The target is an amidohydrolase-related domain-containing protein from Austwickia sp.

Target sequence: MNGYVLNDRAVVNAYGLIEDKRFVVGTDWDSSHPTPADQAAFLEAHSWDTFALWHLAVDEGAAEETMARHQFAVGDFTRVHRSALVRCVERARAGQHHVLEEAAQELLHRLDTKAGIDLGK

Starting nanobody, numbered sequentially along the chain: QVQLVESGGGLVQAGGSLRLSCAASGSISSLSSMGWYRQAPGKERELVAAIFISLSLTYYADSVKGRFTISRDNAKNTVYLQMNSLKPEDTAVYYCAALNLSVSKTYWGQGTQVTVSS

In silico complex, binder last:
Amino acid sequence: MNGYVLNDRAVVNAYGLIEDKRFVVGTDWDSSHPTPADQAAFLEAHSWDTFALWHLAVDEGAAEETMARHQFAVGDFTRVHRSALVRCVERARAGQHHVLEEAAQELLHRLDTKAGIDLGK
Amino acid sequence: QVQLVESGGGLVQAGGSLRLSCAASGSISSLSSMGWYRQAPGKERELVAAIFISLSLTYYADSVKGRFTISRDNAKNTVYLQMNSLKPEDTAVYYCAALNLSVSKTYWGQGTQVTVSS
């Protein structure tokens, strides 16, 4: 079973992006997820530390400086996607990763509040 | 039901300090996070700092990093905001907030006024 560890800096980064309204609702994550080519292009211009900021988890079983090491993507390197956070919650719940699930749920709640989605129902 | 009571607001000159307190009472065992928001006249309420209780993380808005420190007294369910090097731009009503994530409910305090004179 994967040894996922929460990336604290990614949680804080996502919160900042959400607070700055740098997020998008209404996308489909399967079609919006950066492709391996998109990820490679990002890494040509940016560090692995910066790449990691877009992923809520580190897979400690994966080698350093690999894409596989960074899991639970929250966005497209520009904006946080609500659909990505929903996927993060679902994936964390299915794998019983309670810390990751809570982090994703906190981010999703904050995004929905900022977007004006009816959360107080 | 959760009640939040803020205290510690007031008038201070630029460069000064204030410490805000937020005491939580009631059904507090299920709170996932607590934090401070602020709202200046004519502006939207914005998140200033938060503590994520079970995650043991803190968040700070860029505008307050290095100047404000959020902390929590675990025994008393009280959250503090130490505000140093205050600027006129920090003038706002500061609200304590607490989130029960399991029911997606945010509880709000009544607010405490912070006024920073130039």

All structures and binding outcomes here are predictions drawn from modelled interfaces, not measurements.

## Mutant 1

S32R/T58A/S104V is predicted to bind far more weakly than the starting nanobody, which remains the parent (the best design so far). S32 in CDR1 hydrogen-bonds to target E106, whereas T58 in CDR2 and S104 in CDR3 only graze the target. Arginine may be too bulky at 32, but the mutant cannot be placed reliably.

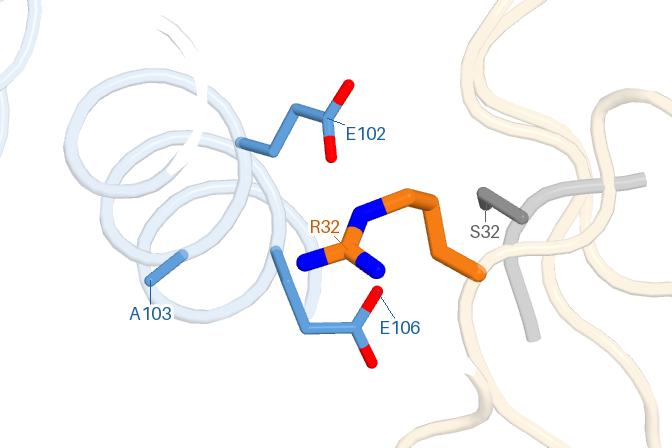
S32R near target E102, A103 and E106, with the old side chain gray, the new one orange and target residues blue. In every panel, a dashed line is a polar contact in that particular model; some don't hold up in repeat predictions, and the text doesn't count them.

## Mutant 2

For L99F in CDR3, predicted affinity is lower. Leucine rests against target H109; phenylalanine also reaches target E106, but binder L101 loses its own contact there. The larger ring seems to compete with its neighbour.

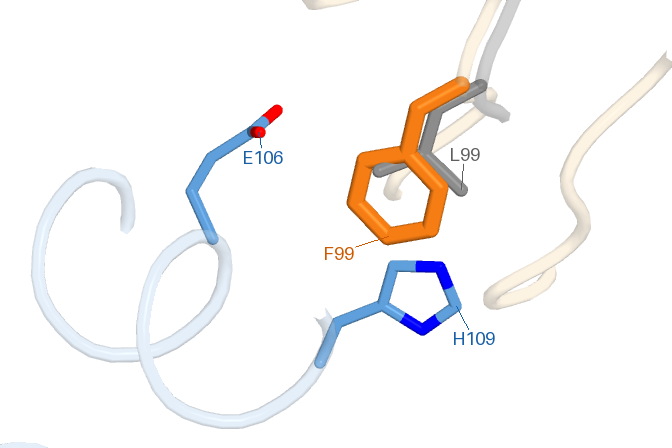
L99F beside target E106 and H109.

## Mutant 3

The predicted effect of S32Y/L101V/T106Q is strongly negative. It alters the S32 hydrogen bond partner of target E106 and, in CDR3, shortens the leucine lying against target Q105 and E106 and replaces the threonine bonded to target H109. Without a dependable model, no change can be singled out.

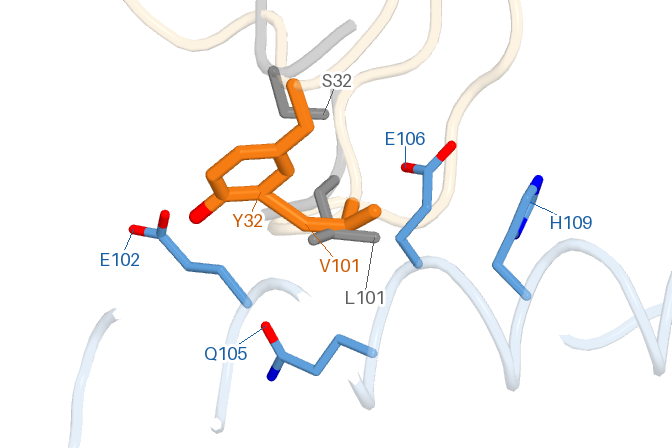
L101V and S32Y near target E102, Q105, E106 and H109.

## Mutant 4

S32A/L57Q/Y59R has much lower predicted affinity. Alanine cannot make the serine's hydrogen bond. In CDR2, polar chains replace L57, which meets target D8 and V11, and Y59, which covers target Y15 and G16. Lost nonpolar packing may contribute, although the binding geometry is uncertain.

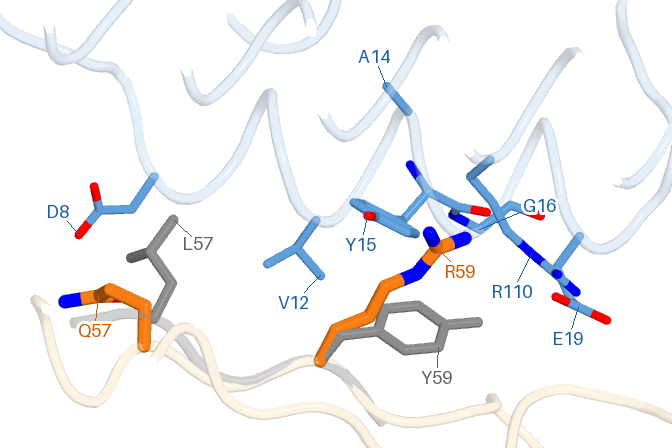
Y59R and L57Q overlaid on the parent's pose, near target D8, Y15 and G16.

## Mutant 5

With F52T/Y59Q/L99Q, the nanobody is predicted to bind much more weakly. F52 in CDR2 contacts target Y15 and E106, so the mutant strips aromatic rings from around Y15 while making the side chain at target H109 polar. No trustworthy pose emerges to separate these effects.

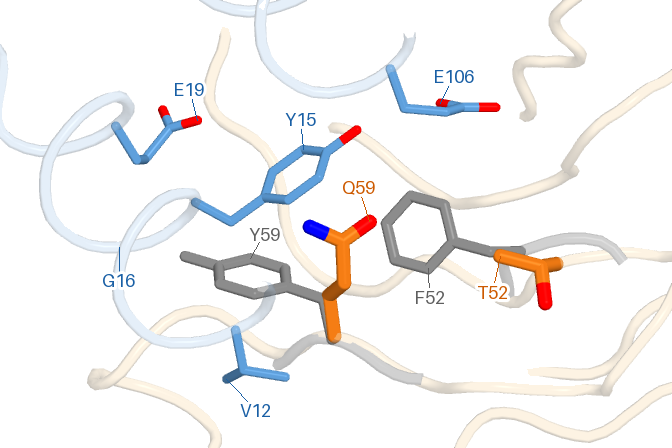
Y59Q and F52T overlaid on the parent's pose, near target Y15, G16 and E106.

## Mutant 6

S29L/L57I/T106D is predicted to bind far more tightly and becomes the parent. Binder D106 preserves the hydrogen bond to target H109 and adds a salt bridge to target R110. I57 retains the leucine's contacts, and position 29 in CDR1 makes no lasting contact either way. The charge pair is the likeliest explanation, though it is not tested alone.

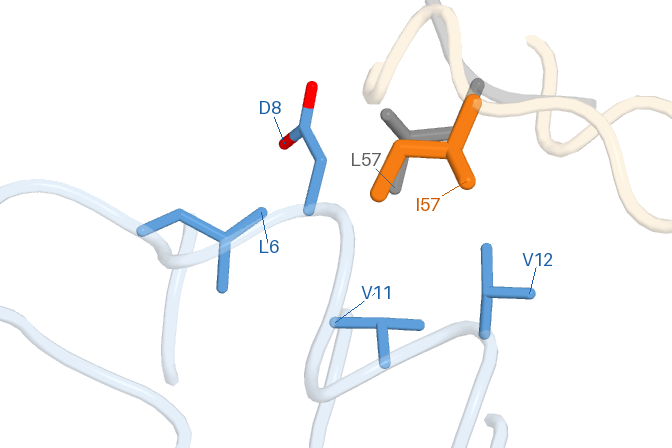
L57I among target L6, D8, V11 and V12.

## Mutant 7

Predicted affinity is much lower for F52R/Y59Q/D106S. Serine cannot sustain the salt bridge to target R110, and the rings flanking target Y15 give way to polar chains. Either loss could matter, but the mutant's placement is unreliable.

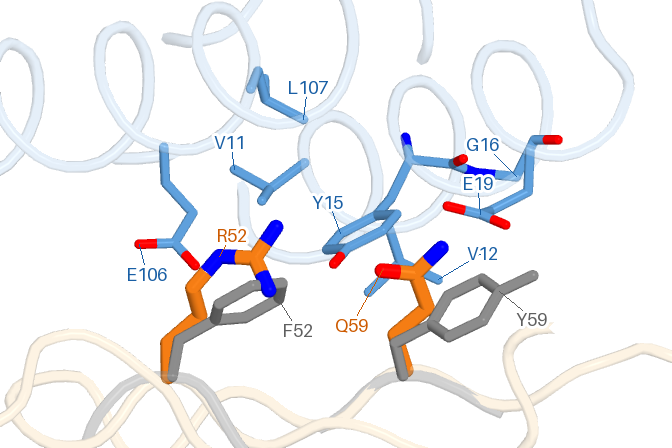
F52R and Y59Q overlaid on the parent's pose, near target Y15, G16 and E106.

## Mutant 8

S32A/F52P/I57V has a strongly negative predicted effect. It removes a hydroxyl bonded to target E106 and shrinks the side chains facing target Y15 and V11. Proline may also distort CDR2, although the model is too uncertain to say.

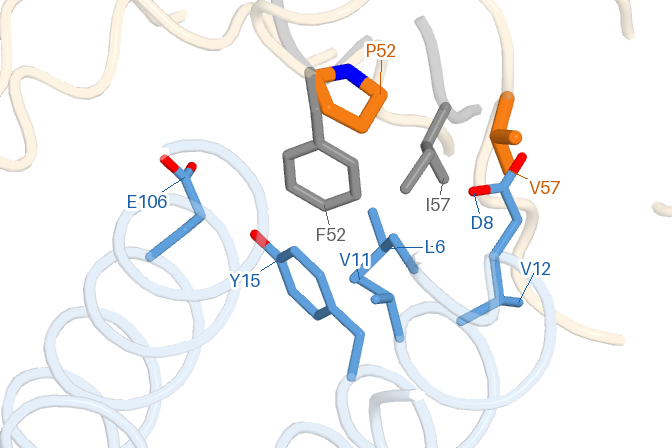
I57V and F52P overlaid on the parent's pose, near target V11, Y15 and E106.

## Mutant 9

S33T/L99F/S104V is predicted to bind far more weakly. In CDR1, T33 keeps the serine's hydrogen bond to target E106, and in CDR3, V104 still only brushes target H109. As in mutant 2, F99 reaches target E106 while binder L101 loses it. That exchange may contribute, but the contacts do not explain so large a drop.

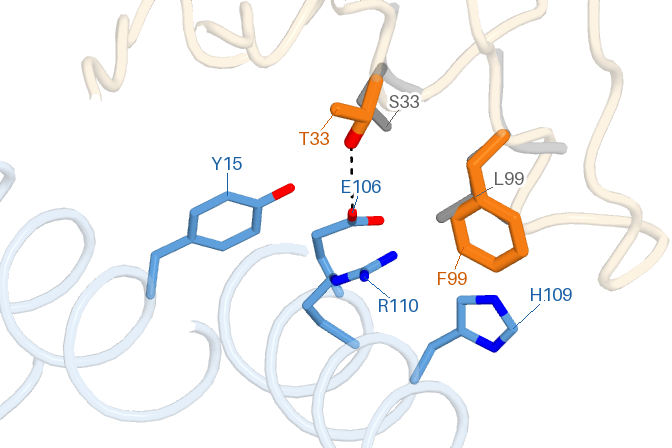
L99F and S33T near target Y15, E106, H109 and R110.

## Mutant 10

For S54R in CDR2, the predicted effect is positive, and this mutant becomes the parent. Serine hydrogen-bonds to target E102; arginine lies along that glutamate and forms a salt bridge with it. The long, positive side chain apparently more than compensates for binder L55 losing its contact with the same residue.

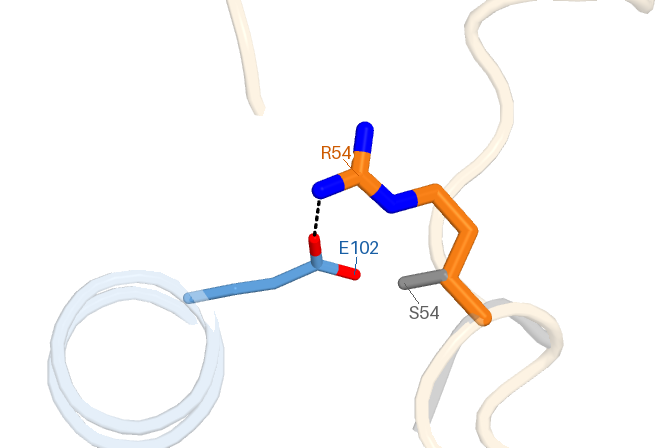
S54R beside target E102.

## Mutant 11

S32K/L55V/L101H has far lower predicted affinity. L55 in CDR2 occupies a hydrophobic patch of target L6, V99 and A103, which valine may be too short to fill. The other changes replace side chains touching target E106. With no credible pose, these remain possible causes only.

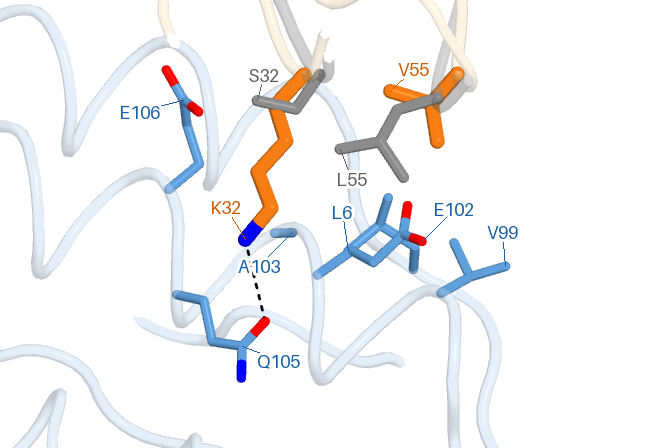
L55V and S32K near target L6, V99, A103 and E106.

## Mutant 12

The predicted effect of R54H/L55I/Y59R is large and negative. Histidine, shorter and mostly neutral, is unlikely to maintain the salt bridge to target E102. Isoleucine reshapes the side chain in the hydrophobic patch, and arginine replaces the ring over target Y15. The modelling does not settle on an arrangement.

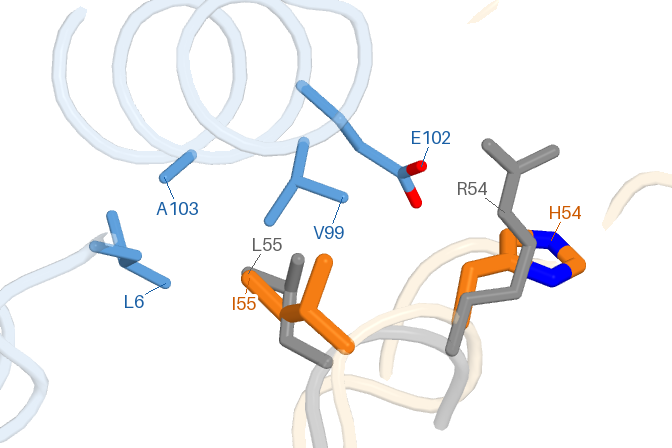
L55I and R54H near target L6, V99, E102 and A103.

## Mutant 13

V103I in CDR3 leaves predicted affinity essentially unchanged, so the parent is retained. Neither side chain engages the target persistently, which probably explains the tolerance. Binder L55 loses its contact with target V99 at no evident cost.

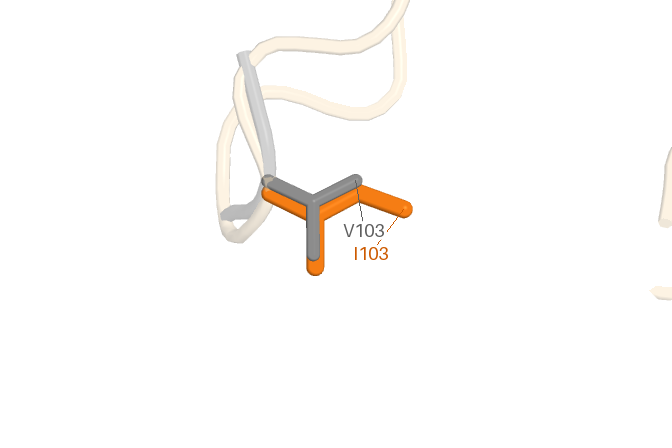
V103I, with no target residue close enough to be drawn.

## Mutant 14

For L29F/S56G/S104R, the predicted effect is neutral, and the changes are not kept. Positions 29 in CDR1 and 56 in CDR2 remain without stable contacts. R104 trades a glancing contact with target H109 for a salt bridge to target D112, while binder L55 loses target V99. An added charge pair thus does not guarantee a gain.

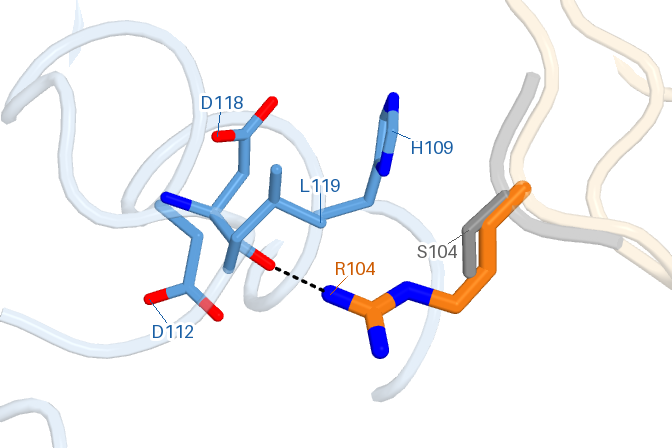
S104R near target H109, D112, D118 and L119.

## Mutant 15

S32R/Y59L/L99G is predicted to bind much more weakly. R32 touches target E106 without hydrogen-bonding, and binder S33 loses its bond there too. L59 keeps target Y15 but exchanges G16 for V12, while G99 gives up target H109, which binder L101 now contacts. The loss of hydrogen bonding to E106 is a plausible contributor.

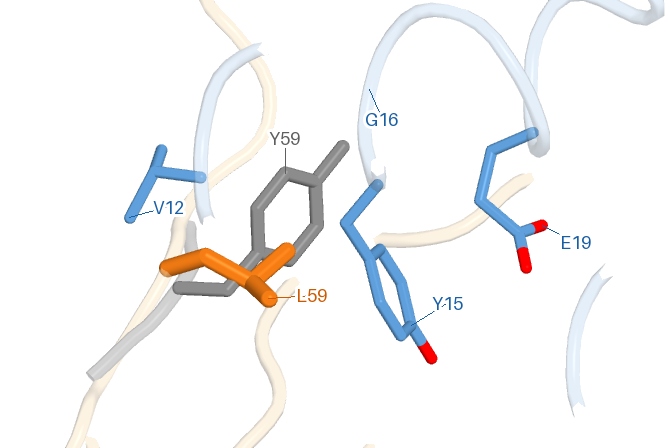
Y59L near target V12, Y15, G16 and E19.

## Mutant 16

Predicted affinity is higher for M34V/F52L/N100D, which becomes the parent. L52 keeps the phenylalanine's contacts with target Y15 and E106 but not V11, so a ring appears dispensable here. Positions 34 in CDR1 and 100 in CDR3 make no sustained contact before or after, and binder L101 loses target E106. The contacts do not account for the gain.

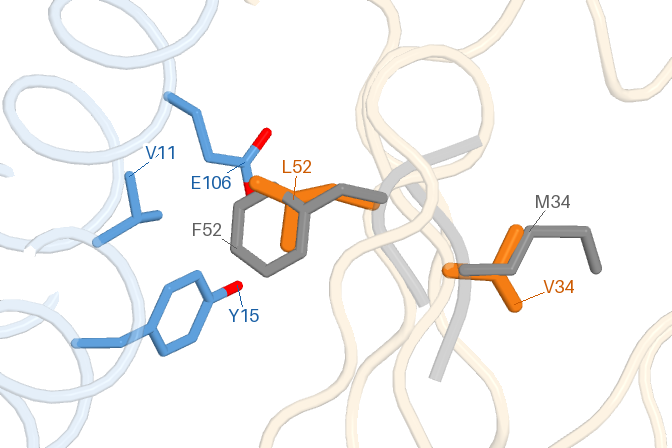
F52L and M34V with target V11, Y15 and E106.

## Mutant 17

S33Q/Y59F/L99Q has a strongly negative predicted effect. F59 preserves the tyrosine's contacts. Q33 hydrogen-bonds to target Y15 and the E106 backbone instead of the E106 side chain, and Q99 bonds to target T113 and the H109 backbone. Meanwhile, binder L52 loses target E106 and binder L55 loses target L6 and V99. The new bonds may come at the expense of CDR2 packing.

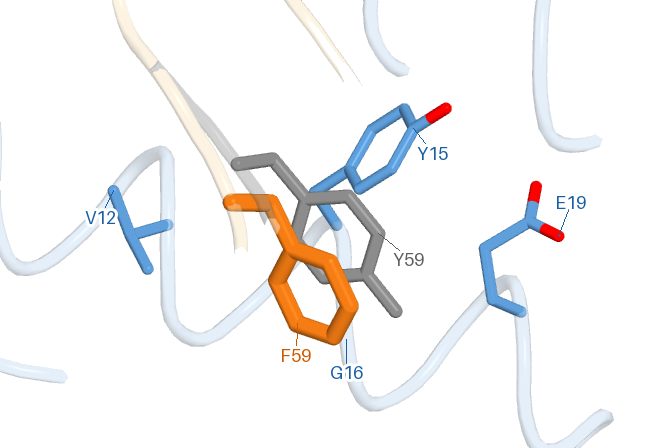
Y59F near target V12, Y15, G16 and E19.

## Mutant 18

With A50N/Y59Q/D106S, predicted affinity is far lower. N50 in CDR2 adds a hydrogen bond to target Y15, which the alanine merely touches, but Q59 loses target G16. S106 keeps the bond to target H109 and forfeits the salt bridge to R110. Binder S32 also releases target E106, and binder L55 releases target L6. Together these losses probably outweigh the new bond.

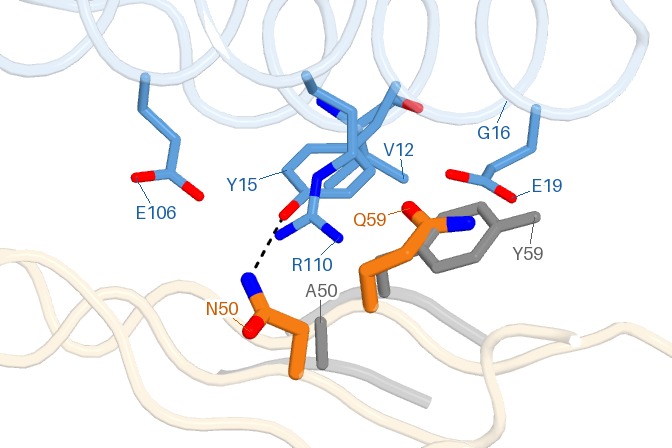
Y59Q and A50N near target Y15, G16, E106 and R110.

## What the predictions favor

The best design is mutant 16, which carries S29L/M34V/F52L/S54R/L57I/N100D/T106D. Its interface is modelled with confidence, and it is predicted to bind far more tightly than the starting nanobody.

Final sequence: QVQLVESGGGLVQAGGSLRLSCAASGSILSLSSVGWYRQAPGKERELVAAILIRLSITYYADSVKGRFTISRDNAKNTVYLQMNSLKPEDTAVYYCAALDLSVSKDYWGQGTQVTVSS

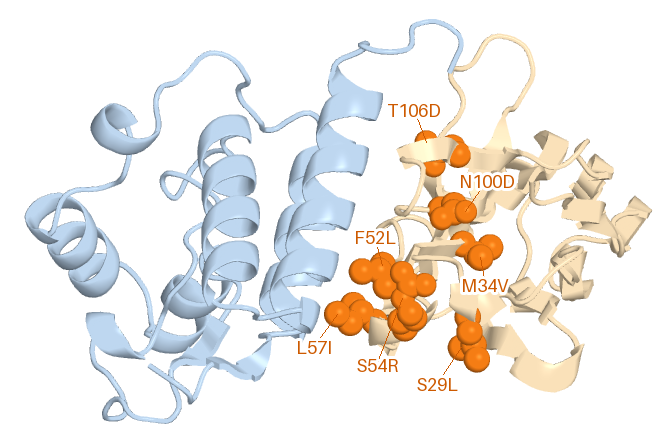
The final complex, with the target pale blue, the binder pale orange and side chains that differ from the start as orange spheres.

The predictions favor complementary charges at specific sites: arginine at binder position 54 for target E102, and aspartate at 106 for target H109 and R110, the latter also hydrogen-bonded by framework Y37. Only the arginine's benefit is shown in isolation. Small hydroxyl side chains, S32 and S33, suit target E106.

The rest is largely packing. Framework L47, with A50, L52 and Y59, surrounds target Y15. Binder L55 fills the patch of target L6, V99 and A103, and I57 meets target D8 and V11. In CDR3, L99 and L101 lie against target H109 and Q105, respectively.

Phenylalanine at 99 is best avoided. Replacing S32 or Y59, or putting polar side chains at 52, 57 or 99, also accompanies much lower predicted affinity, although always alongside other changes. Extra hydrogen bonds appear to offer little when they come with the loss of established packing or charge pairs.